Mutating a minibinder against a Nocardia DUF4254 domain-containing protein

Target sequence: MLWFGHDLAVLHEKRLVGRGGTGPDTDPTSIVENKRRRIELVMAIDDWIVRNLPQHRLGATLHTETVGSVIDRLAEASVRAHHALMTLDANNEMLHSAWHHLAELSDAYDDLVRDVLAGRRRLPAW

Starting binder: NEKEILIILVKIVLELIKIARKSLKAKLKKVKKSGNPKKTKSIEKLLSIFDRIYDKRKKIVEKI

Predicted complex (target, then binder):
């Protein structure tokens, strides 16, 4: 399970390098395969959640974001923040914006996790 | 097992935050060598945010 977040970060890292315009990671087939693999990882995360949590609890939170999709956004935000740290000046506004965005997504993930688990405690059919 | 699921979900973010803190600490070391206090404070501010996030989540795992 912990490996899925790491694998998504690797795929986002390859996508960012591909925008640099060199190597096999920049060709259209590699870009499509990268997206397909990320979708597979998101679906695997969400499938694991469904198998391990009662479906009633998941219904309480379903209309916003899935856990897999938030982890994917976290991985992308992490890669973008690290790229900005390596390429931009330490007091650059875009660098700080990227790192604040990562912090905000981290908080949103905590809220999602609490909603998924607390929904079981709060979902005796209201 | 709900506690085990919560631990796994929190650990995913903990790993991302550990990597983030490591990167900021490395950058801070380089920026301190340049002797520019504005750049040093900029990175220290970011690191302090992620130190607080890390401590909060580490405490959640320890209580479980």
């Amino acid at each position: 399970m912990l490996w899925f977040g790491h694998d998504l970060a690797v795929l986002h890292e390859k996508r960012l390098v591909g925008r640099g315009g060199t190597g096999p990671d920049t060709d259209p087939t590699s870009i499509v395969e990268n997206k397909r693999r990320r979708i597979e990882l998101v679906m695997a995360i969400d499938d694991w959640i469904v198998r391990n949590l009662p479906q009633h609890r998941l219904g309480a939170t379903l209309h916003t974001e899935t856990v897999g999709s938030v982890i994917d956004r976290l991985a992308e935000a992490s890669v973008r923040a690290h790229h900005a740290l390596m390429t931009l000046d330490a007091n650059n506004e875009m660098l700080h914006s990227a790192w604040h965005h990562l912090a905000e997504l981290s908080d949103a993930y905590d809220d999602l996790v609490r909603d998924v688990l607390a929904g079981r405690r709060r979902l005796p059919a209201w | 097992n709900e506690k085990e699921i919560l631990i796994i979900l929190v650990k995913i973010v903990l790993e991302l935050i550990k990597i983030a803190r490591k990167s900021l600490k490395a950058k801070l070391k380089k920026v301190k060598k340049s002797g520019n206090p504005k750049k040093t404070k900029s990175i220290e501010k970011l690191l302090s945010i992620f130190d607080r996030i890390y401590d909060k989540r580490k405490k959640i795992v320890e209580k479980i």

All structures and binding effects here are computed, not measured, and may be mistaken.

Rate I8E with F50I as positive, negative or null for affinity, taking the starting binder as the parent.

Result: Null, by prediction. In the binder's first helix, E8 keeps contact with target W48 but loses M1. In its second, I50 still meets target W99 but lacks phenylalanine's reach to L102 and A103. New contacts elsewhere may compensate. The parent stays.

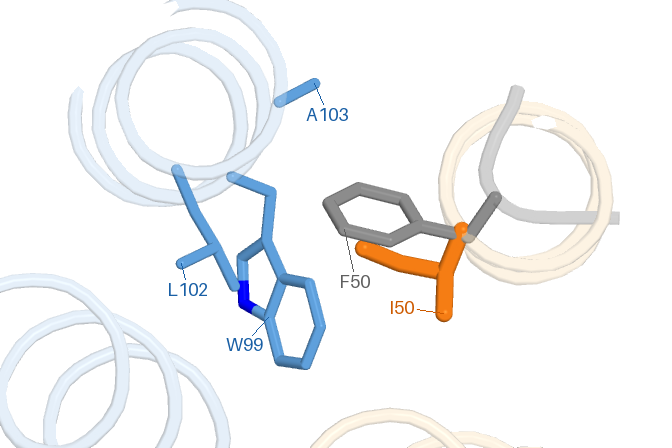
F50I beside target W99, L102 and A103, with the old side chain gray, the new one orange and target residues blue. In every panel, a dashed line is a polar contact in that particular model; a bond that most other predictions lack is treated as absent in the text.

Do L9I, K27P and K39Q together weaken binding?

Result: Yes, predicted binding falls sharply. In the parent, first-helix L9 rests against target I49 and V113, K27 hydrogen-bonds to the backbone of target L85, and second-helix K39 pairs with target D89. The mutant cannot be placed reliably. Proline may disrupt the helix, but no mutation is isolated, and none is kept.

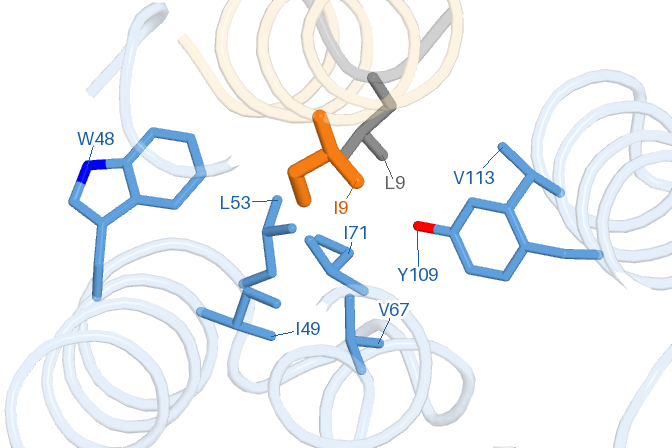
L9I among target W48, I49, Y109 and V113.

Do E2D and L16A make this a better or a worse binder?

Result: Neither; it is predicted to stay comparable. Shortening these first-helix side chains removes E2's salt bridge to target R120 and L16's contact with target L74, so both interactions seem dispensable. The parent stays.

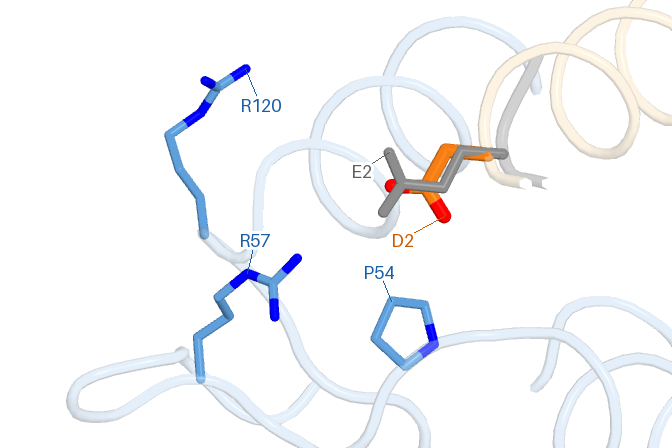
E2D near target P54, R57 and R120.

Is the K11M, I19V design better, worse or the same as the parent for binding?

Result: The same, as modelled. On the first helix, M11 only grazes target L2, which K11 lies against, while position 19 skims target H82 either way. These look like peripheral contacts, and neither mutation is kept.

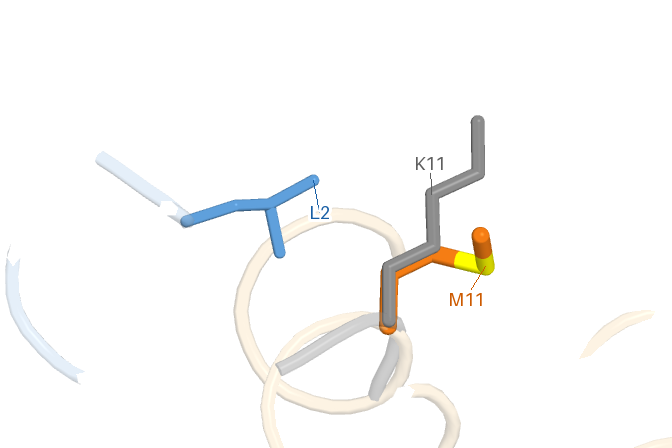
K11M beside target L2.

Relative to the parent, is the E2M, L16W design a tighter or a looser binder?

Result: Neither; computed affinity roughly matches. M2 trades the salt bridge with target R120 for a nonpolar contact with L117. The bulky W16 covers target G5, I71 and A75 as well as L74, yet the added surface brings no net benefit. The parent stays.

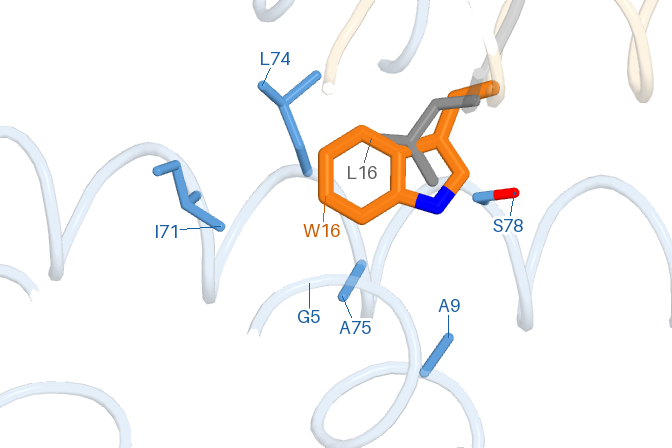
L16W among target G5, I71, L74 and A75.

What happens to binding when the binder carries I8T, I12Y and L16V?

Result: Binding is expected to stay level. Along the first helix, T8 retains target M1 and W48, and Y12 adds target G5 and L74 to L2 and I71. The smaller V16 withdraws from target L74, so the size changes may offset each other. None is kept.

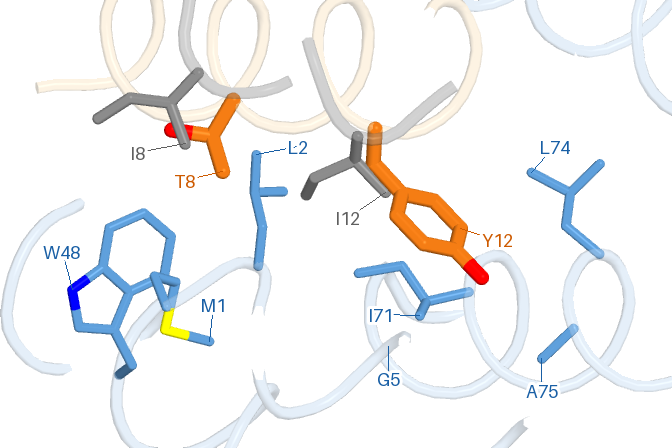
I12Y and I8T with target M1, L2, W48, I71 and L74.

Rate R57E with I60F as positive, negative or null for affinity.

Result: Positive, by prediction. On the second helix, I60 has no lasting contact, whereas F60 reaches target R114 and L117. E57 gives up arginine's hydrogen bonds to target S106 and salt bridges to D107 and D110, and puts a negative charge beside D110. That looks costly, so the ring's new packing is the likelier benefit, though the mutations are not separated. This design becomes the parent.

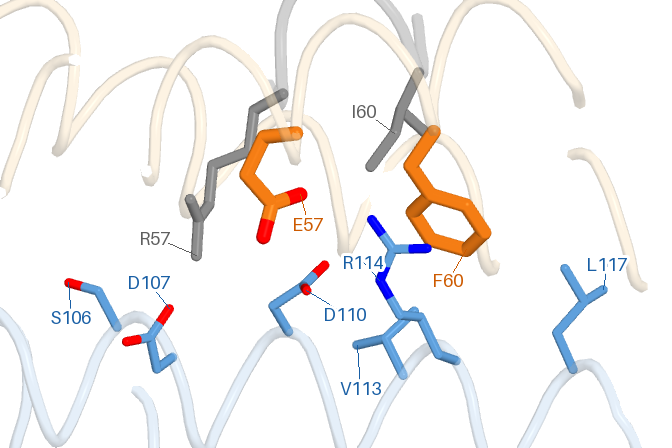
R57E and I60F with target S106, D107, D110, R114 and L117.

Do I8Q and K27R weaken binding?

Result: No, modelled binding looks unaffected. Q8 keeps target W48 and loses M1. R27 retains the hydrogen bond to the backbone of target L85, adds one to that of L88 and touches A90, without a net gain. The parent stays.

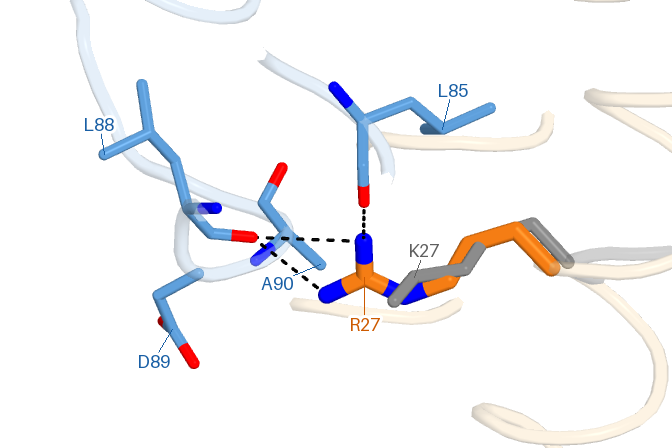
K27R beside target L85, L88, D89 and A90.

Do L6F and I43V make this a better or a worse binder?

Result: A better binder, as computed. First-helix F6 keeps leucine's contacts with target L53 and L117 and extends to V116, while second-helix V43 draws back from target A90. An aromatic ring plausibly fills the hydrophobic patch around position 6 more fully. Both mutations pass into the parent.

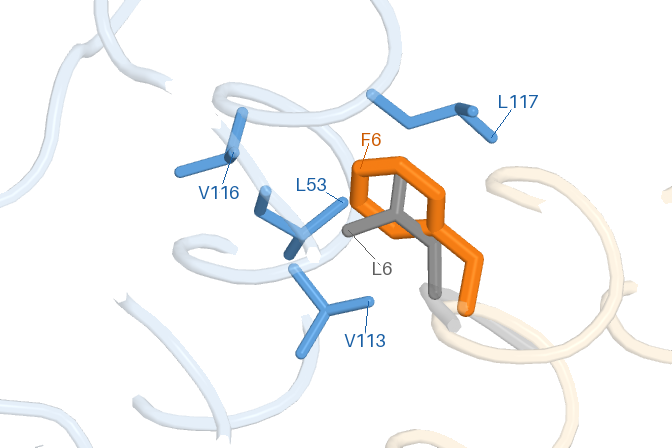
L6F among target L53, V113, V116 and L117.

Is the L9P, A20S design better, worse or the same as the parent for binding?

Result: Much worse, by prediction. L9 nestles among target W48, I49 and V113, with a backbone hydrogen bond to Y109. P9 instead lies against target I71 and Y109, and the binder shifts. Further along the first helix, S20 keeps target W99 and gains a hydrogen bond to H82. Proline, which lacks the backbone NH a helix uses, is the likelier cause. The parent stays.

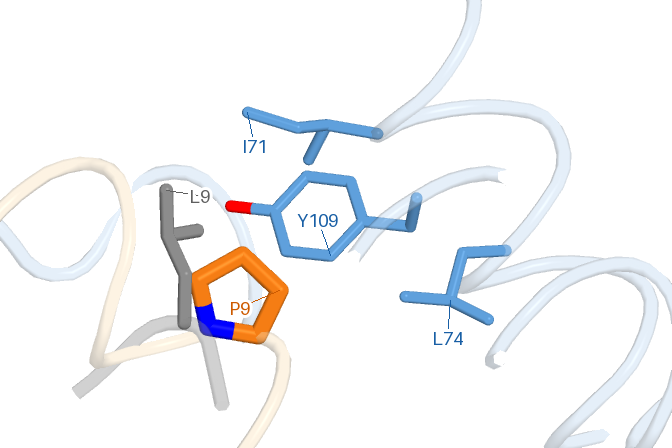
L9P near target I71, L74 and Y109, with the old binder laid onto the new pose.

Relative to the parent, is the I5L, L24M, L46V design tighter or looser?

Result: Far looser, as modelled. In the parent, first-helix I5 meets target W48, N52 and L53, while L24 and second-helix L46 both lean on target W99. The mutant has no trustworthy placement, so contacts cannot show which of these conservative changes matters. None is kept.

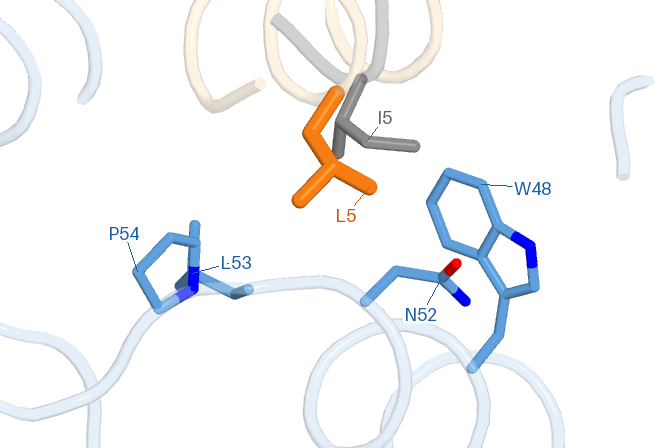
I5L beside target W48, N52 and L53.

What happens to binding when the binder carries S23V, F50L and I53L?

Result: Binding is predicted to deteriorate greatly. First-helix V23 touches target H82 but cannot make serine's hydrogen bond. On the second helix, L50 loses target L102 and A103, and binder L53 loses target D107. Similar losses are tolerated with F50I, which casts suspicion on positions 23 and 53, or on the combination. The parent stays.

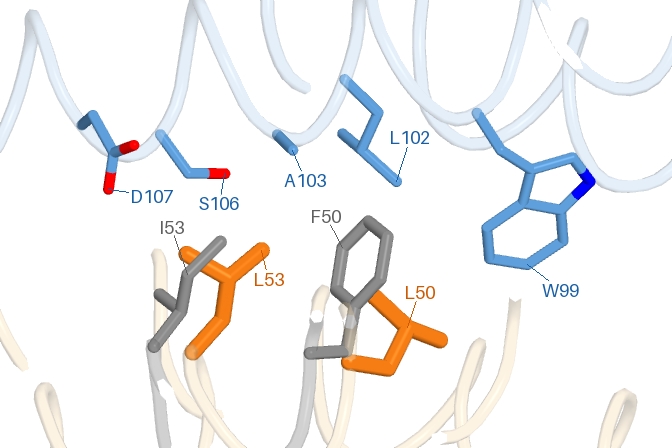
F50L and I53L with target W99, L102, A103 and D107.

Rate N1S, F50M and K63E together as positive, negative or null for affinity.

Result: Positive, as computed. Near the end of the second helix, E63 forms a salt bridge with target R114, where lysine has no stable partner. M50 keeps target W99 and A103 but loses L102, and terminal position 1 stays free. The new charge pair is a plausible, unproven source of the gain. All three mutations join the parent.

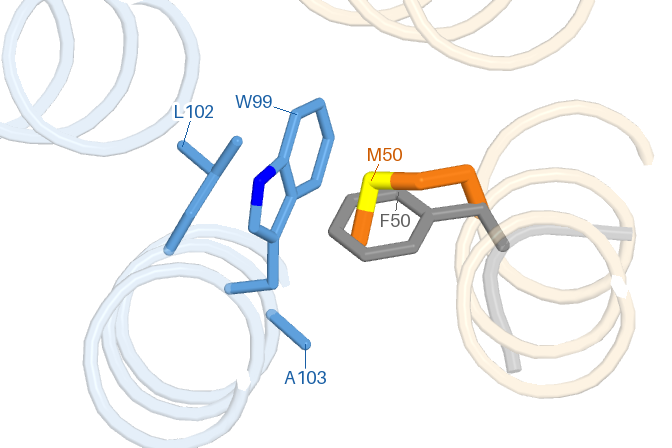
F50M beside target W99, L102 and A103.

Do E2I, I8Q and I12M weaken binding?

Result: Yes, the predicted loss is large. I2 adds target P54, but Q8 loses target M1 and L2, and M12 leaves target I71 for M1 while keeping L2. Since I8Q is tolerated in an earlier parent, as are other changes at position 2, I12M or the combination may be responsible. The parent stays.

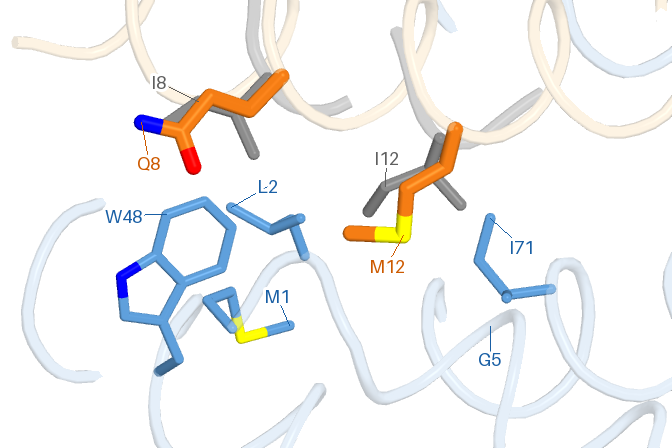
I12M and I8Q with target M1, L2, W48 and I71.

Do A20S and V43A make this a better or a worse binder?

Result: Neither; expected binding stays comparable. S20 sits against target W99 as alanine does, and position 43 still only brushes target A90. This tolerance supports blaming proline in the L9P, A20S design. Neither mutation is kept.

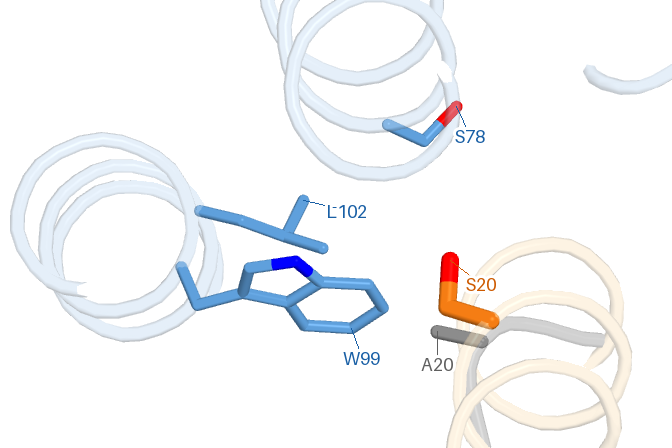
A20S near target S78, W99 and L102.

Is the I5M, F6W, I12R design better, worse or the same as the parent for binding?

Result: Far worse, by prediction. M5 and W6 find new hydrophobic partners, but both let go of target L53. R12 hydrogen-bonds to the backbone of target L2 and loses I71. Extra bulk, or a charge in a nonpolar site, could explain the drop. The parent stays.

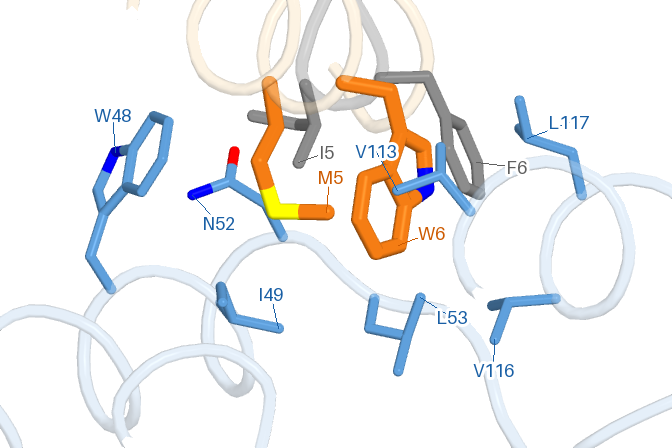
F6W and I5M among target W48, I49, L53, V116 and L117.

The best design carries N1S, L6F, I43V, F50M, R57E, I60F and K63E, and is predicted to bind far better than the start: SEKEIFIILVKIVLELIKIARKSLKAKLKKVKKSGNPKKTKSVEKLLSIMDRIYDKEKKFVEEI

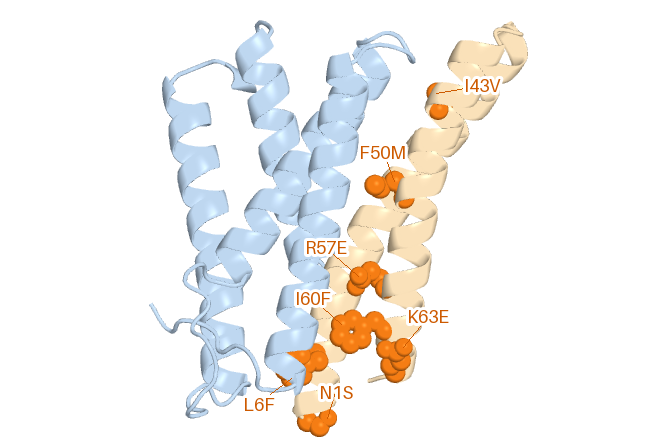
The final complex, with the target pale blue, the binder pale orange and side chains that differ from the start as orange spheres.

The predictions favor a hydrophobic first-helix face, with I5 and L9 against target W48 and its neighbors, and I12 against target L2 and I71, where tyrosine is also tolerated. They favor designs with phenylalanine at binder positions 6 and 60, around target V113 and L117, and glutamate at 63, opposite target R114, although each arrives with other mutations. Around target W99, the preferred designs keep a small residue at 20, leucines at 24 and 46, and a nonpolar residue at 50. They also retain S23 for its hydrogen bond to target H82 and I53 against target A103.

Binder positions 2, 8, 16 and 43 appear more forgiving, and extra contact alone does not ensure better predicted binding. The predictions argue against proline in the first helix, and for caution with methionine or arginine at 12, tryptophan at 6, and several simultaneous swaps among the closely packed hydrophobic residues, however conservative they look.